The target is a ParB/Sulfiredoxin domain-containing protein from Caldilineaceae.

Target sequence: MLQQNMNVPLETRHSLVHLYWRETWQGQWRRFFDWLLRRSPRLETLHSEESASLVRTYAGLKDVPIDAIRGSEERAPAFDRTFHPIGERPRQRWISIAEARLHGTPMPPVQLTEKDGRYYVRDGHHRISVAHALGEAFIEAEVVRIQTSNLR

Starting minibinder: DEEEEYKLASKVLEKLNEEEKEAVFERFVKNFGLTEEEREKLRKHIKENGMNLEDIMEYMYELMMARA

Co-folded model of the target and the binder:
Amino acid sequence: MLQQNMNVPLETRHSLVHLYWRETWQGQWRRFFDWLLRRSPRLETLHSEESASLVRTYAGLKDVPIDAIRGSEERAPAFDRTFHPIGERPRQRWISIAEARLHGTPMPPVQLTEKDGRYYVRDGHHRISVAHALGEAFIEAEVVRIQTSNLR
Amino acid sequence: DEEEEYKLASKVLEKLNEEEKEAVFERFVKNFGLTEEEREKLRKHIKENGMNLEDIMEYMYELMMARA
């Protein structure tokens, strides 16, 4: 009885540490290729508009394709443009979320801002990265759409 | 796509002059955090086998596995 509730099996924990290493490894190659090909490895940063023309609309709860999420409201998130973790900072929370996912714990939807047909992460970077690493194509998200003035 | 990206990266590596190869090598060392021993092993491998992307990726995997 206590085994099911008290401890993540060692086998499972070892597998998640290896999975994190694999994701970091793939991210290191992603960043090298991007550098070599003169591409940015970063998620695009969404900067807040200060103009009065900014309109916000709640677009609802949606399943969003992970590969459609191309940006972040955070200037330097600890994840690259394909949501591989960067360095060791995200490790502990990443593994904790992955463990919860494997045990069937429901995760709250991530929060996305949509602008000009592109999705930007407001909250939920780790959850997206874990979902991607586990082979999921979609993530549940609350979406707020913003529009700016058409300026010429 | 991934296949086209891989082909493009391989083509870029193939056309580097010696100064560019050194810059790429130094960036690679920094990006993967190679030790001095690993750096020298990689340099020797590239000198003996050329700057072939698939071969370098396989060798790098072996280097990282040897850290255990």

The structures and binding outcomes below are all computed predictions, with no affinity measurements behind them.

Round 1 tried Arg27→Glu in the binder's helix 2, where the arginine had rested against the target's Trp35. By the model, the mutant was more likely to bind, and it became the current lead. Glu27 kept the Trp35 contact and also reached the target's Phe32. It formed no salt bridge, so the benefit may have come from packing, or from placing less positive charge beside an arginine-rich stretch of the target.

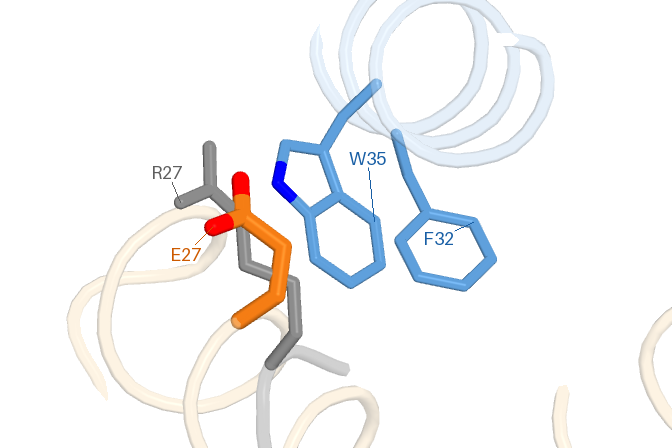
Arg27→Glu beside the target's Phe32 and Trp35, with the old side chain in gray, the new one in orange and target residues in blue. Each close-up shows one of several predicted models, with close polar atoms joined by dashes; the discussion ignores those that don't recur across predictions.

Round 2 made Leu8→Arg in helix 1, replacing a side chain that lay against the target's Leu37. The prediction was essentially unchanged, and the current lead stayed. Arg8 gave up that hydrophobic contact and sat near the like charge of the target's Arg39. Both changes look unfavorable on paper, so this position probably contributed little.

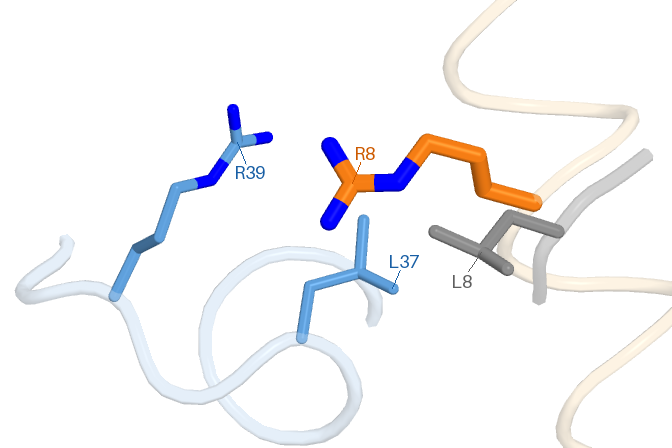
Leu8→Arg with the target's Leu37 and Arg39.

Round 3 combined Leu8→Arg with Glu27→Arg and Phe28→Leu. On the target, Leu8 had touched Leu37, Glu27 had touched Phe32 and Trp35, and Phe28 had met Trp29 and Phe32. The model saw neither gain nor loss, and none of the three was kept. Arg8 again approached the target's Arg39, while Arg27 and Leu28 retained their predecessors' partners. Leucine seemed an adequate hydrophobic stand-in at 28. Restoring Arg27 carried no visible net cost here, which cautions against a simple charge explanation for round 1.

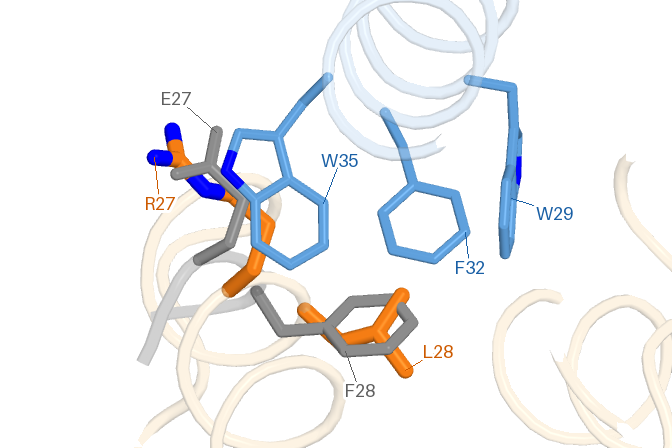
Phe28→Leu and Glu27→Arg with the target's Trp29, Phe32 and Trp35.

In round 4 the mutations were Leu8→Thr, Ala23→Gly and, in helix 4, Tyr61→Lys. Leu8 had contacted the target's Leu37, Ala23 had grazed its Trp35, and Tyr61 had lain against its Trp21 and Trp25. Predicted binding held level, leaving the current lead in place. The new residues only brushed the target's Leu37, Trp35 and Trp25, respectively. The binder's Met65 also lost the target's Trp21, while its Asn31 picked up the target's Phe32. That so much packing could go suggests these contacts were peripheral.

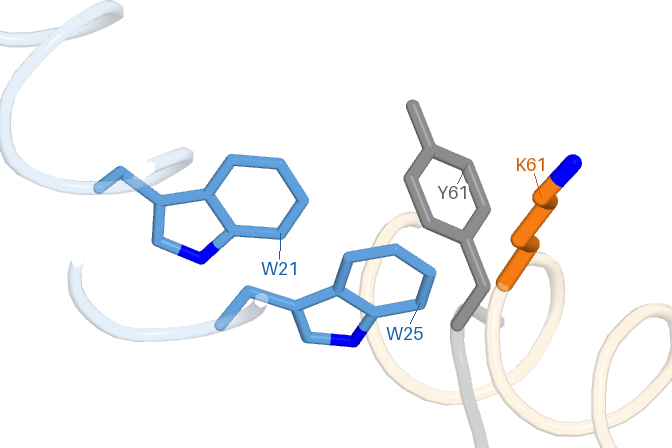
Tyr61→Lys with the target's Trp21 and Trp25.

Round 5 brought in Glu5→Trp, Phe28→Met and Met65→Val. Glu5, in helix 1, had formed salt bridges with the target's Arg30 and Arg39. Phe28 had touched the target's Trp29 and Phe32, and Met65, in helix 4, its Trp21. The result was a predicted loss, and the set was dropped. Trp5 traded the salt bridges for packing against the target's Phe33 and Leu37, Met28 held only its Phe32, and Val65 made no lasting contact. Lost charge pairing and thinner coverage of the tryptophans could each have contributed.

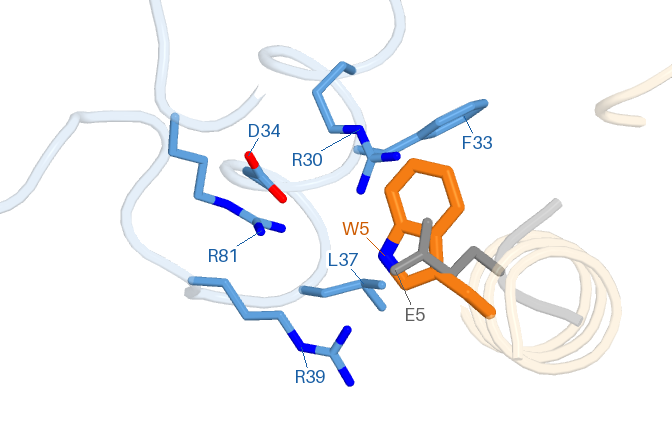
Glu5→Trp with the target's Arg30, Phe33, Asp34, Leu37, Arg39 and Arg81.

Round 6 tested Val24→Ile, Glu27→Gln and Leu53→Phe. Val24 and Glu27 had both contacted the target's Phe32 and Trp35 from helix 2, and Leu53 had met its Phe33 from helix 4. This design was far less likely to bind, by the model, and was discarded. It could not be placed reliably on the target, so there were no new contacts to interpret. Enlarging two hydrophobic residues may have crowded the interface, but no single mutation could be blamed.

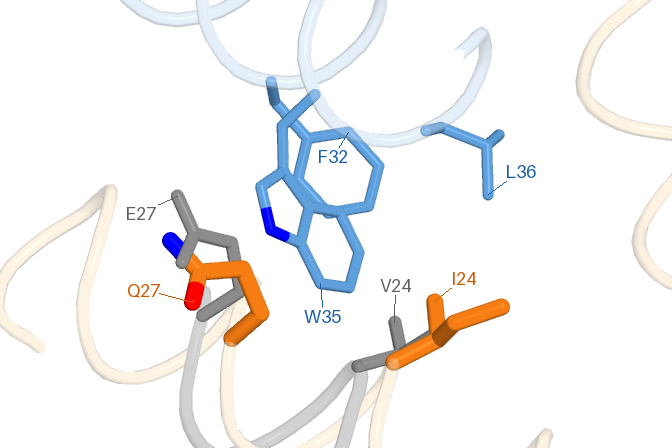
Val24→Ile and Glu27→Gln with the target's Phe32, Trp35 and Leu36.

Round 7 paired Glu5→Asp with Glu27→Trp. The first glutamate had bridged to the target's Arg30 and Arg39, and the second had rested on its Phe32 and Trp35. A predicted gain followed, and the double mutant became the current lead. Asp5 preserved both salt bridges, though it lay near the target's negatively charged Asp34. Trp27 kept the two aromatic partners and added the target's Arg31. Elsewhere, the binder's Tyr6 and Leu13 gained contacts with the target's Phe33 and Phe32, respectively, and Asn31 now hydrogen-bonded to the target's Gln28 through its own backbone. Broader packing with the salt bridges intact was a plausible cause, although neither mutation was tested alone.

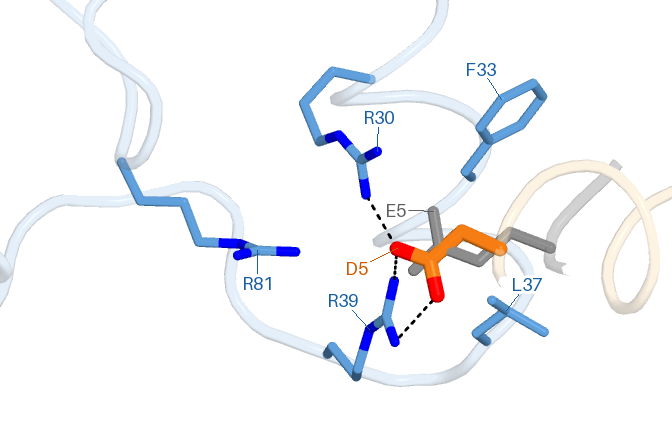
Glu5→Asp with the target's Arg30, Phe33, Leu37, Arg39 and Arg81.

Round 8 changed only Ala9→Val, at a helix 1 position facing the target's Phe33. The modelled chance of binding stayed about where it was, so alanine remained. Val9 reached the target's Leu36 and Leu37 as well as Phe33. There was evidently room for a branched side chain, but touching more residues brought no clear advantage.

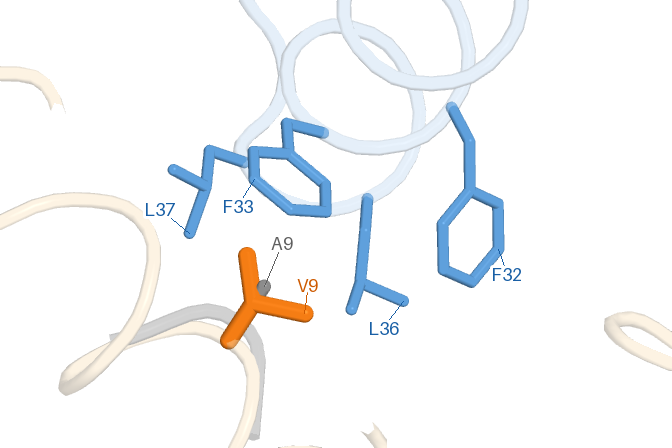
Ala9→Val with the target's Phe32, Phe33, Leu36 and Leu37.

In round 9, Tyr6→Met replaced another helix 1 residue that leaned on the target's Phe33. The model rated the two designs about equally, and the current lead was retained. Met6 maintained that contact, while the binder's Leu13 slipped off the target's Phe32. A flexible hydrophobic chain apparently served as well as a ring here.

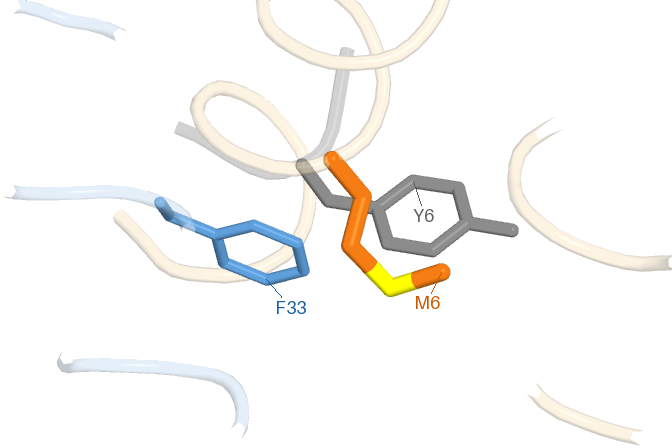
Tyr6→Met with the target's Phe33.

Round 10 made Asn31→Ile in helix 2, where the asparagine's backbone had hydrogen-bonded to the target's Gln28. The mutant came out less likely to bind in the model and was set aside. Ile31 packed against the target's Gln28 and Phe32, but the hydrogen bond disappeared. The binder's Tyr6 also lost the target's Phe33, and Trp27 lost its Arg31. Since a backbone bond needs no particular side chain, isoleucine may have shifted the local fit in this setting, with bulky Trp27 one helical turn away.

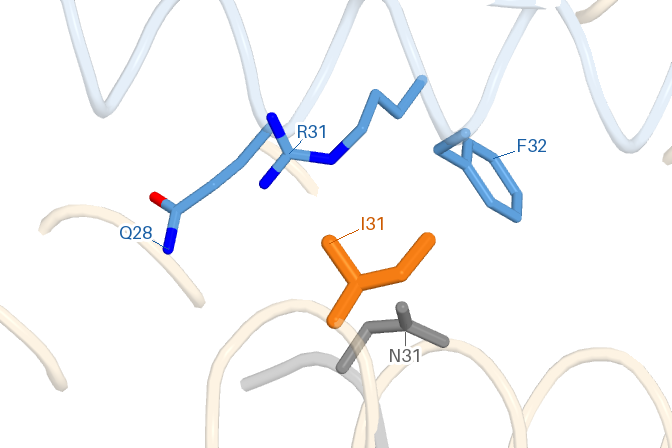
Asn31→Ile with the target's Gln28, Arg31 and Phe32.

Round 11 combined Trp27→Leu, Phe32→Thr and Met60→Ile. Trp27 had covered the target's Arg31, Phe32 and Trp35. The binder's own Phe32, in helix 2, had sat against the target's Trp25, Gln28 and Trp29, and Met60, in helix 4, had also touched Trp29. The predicted loss was large, and the current lead stood. No dependable binding arrangement emerged. Putting a small polar residue in place of a phenylalanine between tryptophans was a reasonable suspect, but the other two mutations also reshaped hydrophobic contacts.

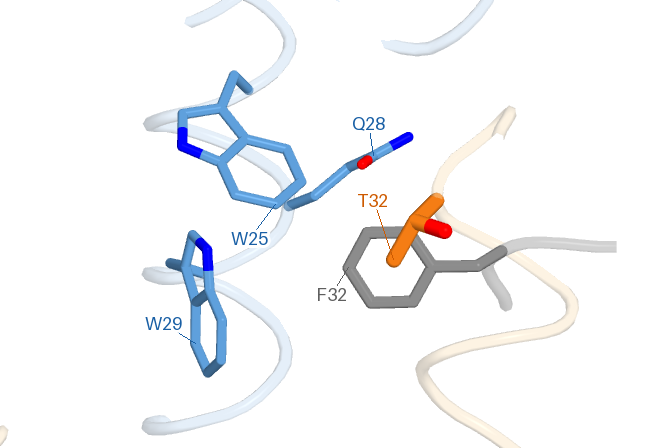
The binder's Phe32→Thr with the target's Trp25, Gln28 and Trp29.

Round 12 applied Val24→Ala, Trp27→Glu and Asn31→Ile, all in helix 2. Val24 had touched the target's Phe32 and Trp35, Trp27 had touched those two plus Arg31, and Asn31 had made the backbone hydrogen bond to its Gln28. Together they produced a predicted gain and became the current lead. Ala24 kept both partners, and Glu27 touched only Trp35. This time Ile31 preserved the hydrogen bond while packing against the target's Gln28, Arg31 and Phe32. The binder's Met60 gained the target's Trp25, and Leu13 lost its Phe32.

The same isoleucine had been a predicted loss on its own in round 10, so its neighbors mattered. Smaller residues at 24 and 27 may have let it settle against the target, though their separate roles were unresolved.

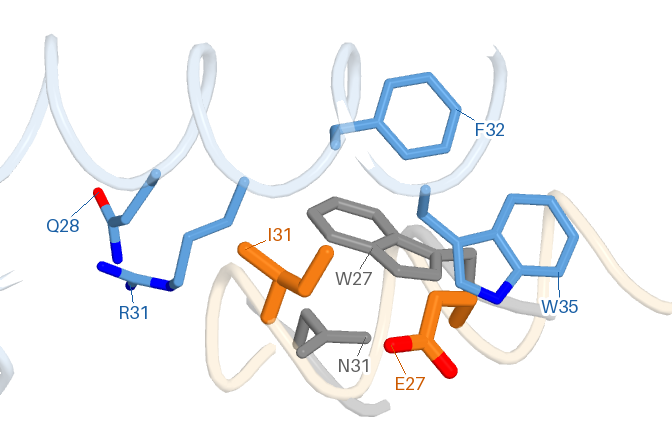
Trp27→Glu and Asn31→Ile with the target's Gln28, Arg31, Phe32 and Trp35.

Round 13 tried Phe28→Pro and Phe32→Trp. The binder's Phe28 had contacted the target's Trp29 and Phe32, and the binder's Phe32 had contacted Trp25, Gln28 and Trp29. By the model, binding became less likely, so both phenylalanines stayed. Trp32 kept its partners and added the target's Phe32 and a hydrogen bond to Gln28, and Glu27 also reached the target's Phe32. However, Pro28 lost the target's Trp29, Ile31 lost its backbone hydrogen bond, and Met60 lost the target's Trp25. Proline lacks the amide hydrogen that a helix relies on and may have distorted helix 2, but a cost from the larger tryptophan could not be excluded.

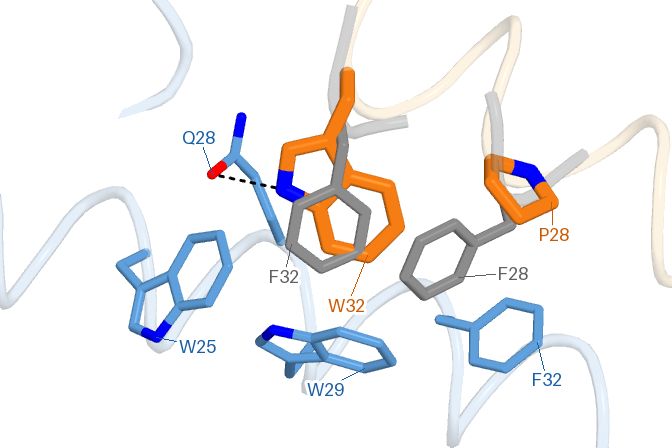
The binder's Phe32→Trp and Phe28→Pro with the target's Trp25, Gln28, Trp29 and Phe32.

Round 14 was the single mutation Glu27→His, at a residue then touching just the target's Trp35. It made no appreciable difference to the prediction and was not adopted. His27 lay against the same tryptophan, while the binder's Met57 lost the target's Phe33. A negative charge at 27 therefore seemed unnecessary in this design.

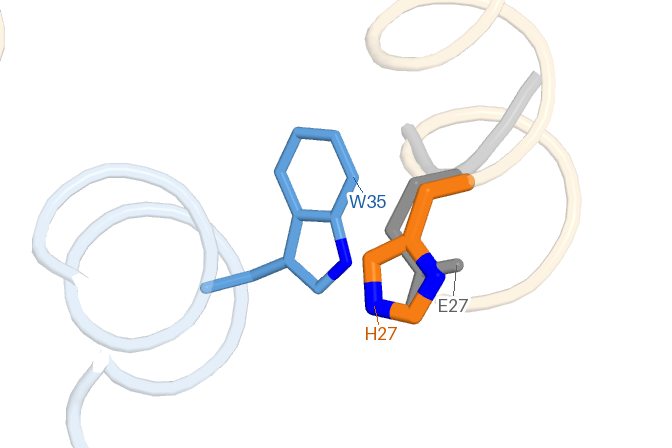
Glu27→His with the target's Trp35.

Round 15 made Asp5→Gln. The aspartate had bridged to the target's Arg30 and Arg39, touched its Leu37 and sat close to its Asp34. Modelled binding was about the same, and Asp5 was kept. Gln5 lost the salt bridges but packed against the target's Phe33 and hydrogen-bonded to Asp34. The binder's Met57 again let go of Phe33. Exchanging a repulsion for a hydrogen bond may have offset the missing bridges, a compensation that Trp5 did not show in round 5.

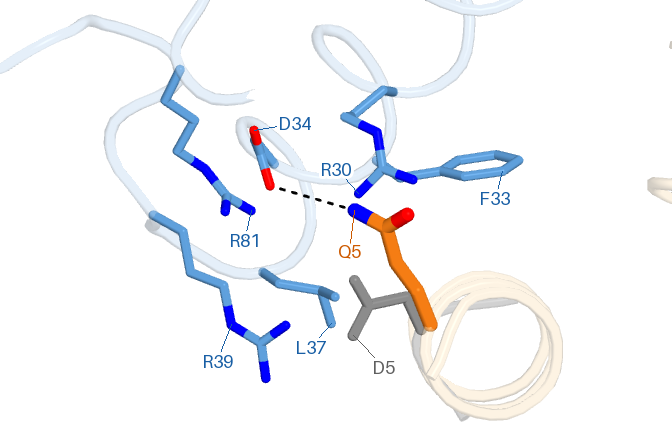
Asp5→Gln with the target's Arg30, Phe33, Asp34, Leu37, Arg39 and Arg81.

Round 16 joined Ala24→Ser with Ile31→Met. Ala24 had touched the target's Phe32 and Trp35, while Ile31 had packed against its Gln28, Arg31 and Phe32 and hydrogen-bonded to Gln28. The pair gave a predicted loss and was not carried forward. Ser24 held only Trp35. Met31 retained the hydrogen bond, but its packing moved from Gln28 to Trp35. The binder's Val12 lost the target's Leu36, and a new salt bridge from Asp5 to the target's Arg81 did not make up the difference. A hydroxyl beside aromatic rings, or a more flexible chain at 31, may have loosened the fit.

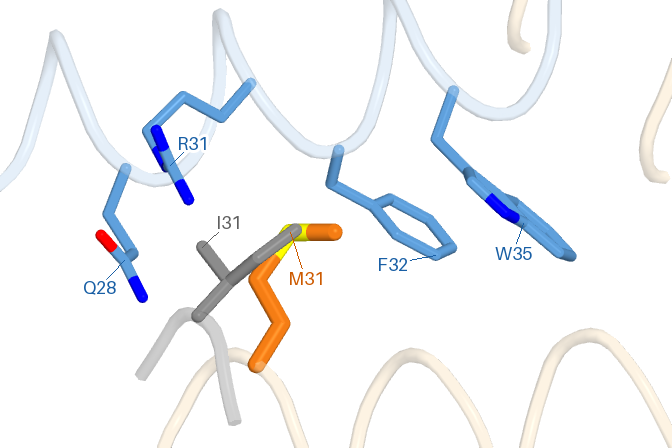
Ile31→Met with the target's Gln28, Arg31, Phe32 and Trp35.

The best design overall was the one from round 12, carrying Glu5→Asp, Val24→Ala, Arg27→Glu and Asn31→Ile. By the model, it was far more likely to bind than the starting minibinder, and its interface was predicted with confidence.

Final sequence: DEEEDYKLASKVLEKLNEEEKEAAFEEFVKIFGLTEEEREKLRKHIKENGMNLEDIMEYMYELMMARA

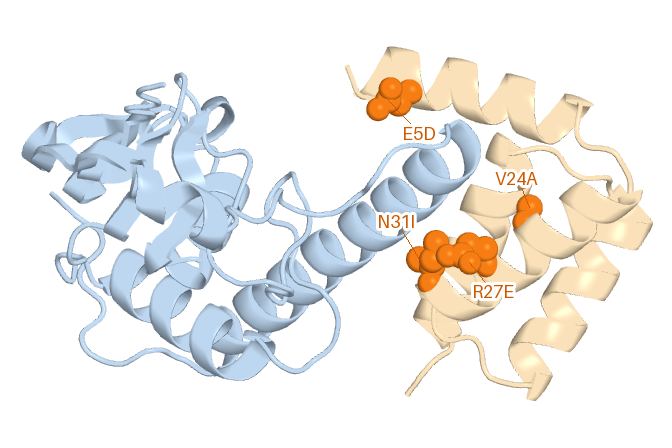
The whole final complex, with the target in pale blue, the binder in pale orange and the side chains that differ from the start as orange spheres.

The predictions favor a binder that covers the target's helical patch of Trp25, Trp29, Phe32, Phe33 and Trp35 with closely fitted hydrophobic side chains. On the binder, that means phenylalanine at 32, phenylalanine or possibly leucine at 28, and aliphatic residues such as Leu53, Met57 and Met60 along helix 4. They also favor small, nonpolar Ala24 together with Glu27 and Ile31, with the backbone hydrogen bond to the target's Gln28 intact. Histidine can serve at 27 too. Position 5 suits an acid that pairs with the target's Arg30 and Arg39, or a glutamine that bonds to its Asp34. Binder positions 6, 8, 9, 23 and 61 appear more forgiving.

The clearest thing to avoid, by the model, is Ile31 alongside Val24 and Trp27. Other warnings come only from combined mutations: proline within helix 2, a small polar residue at 24 or 32, extra bulk at 24 and 53, and tryptophan at 5.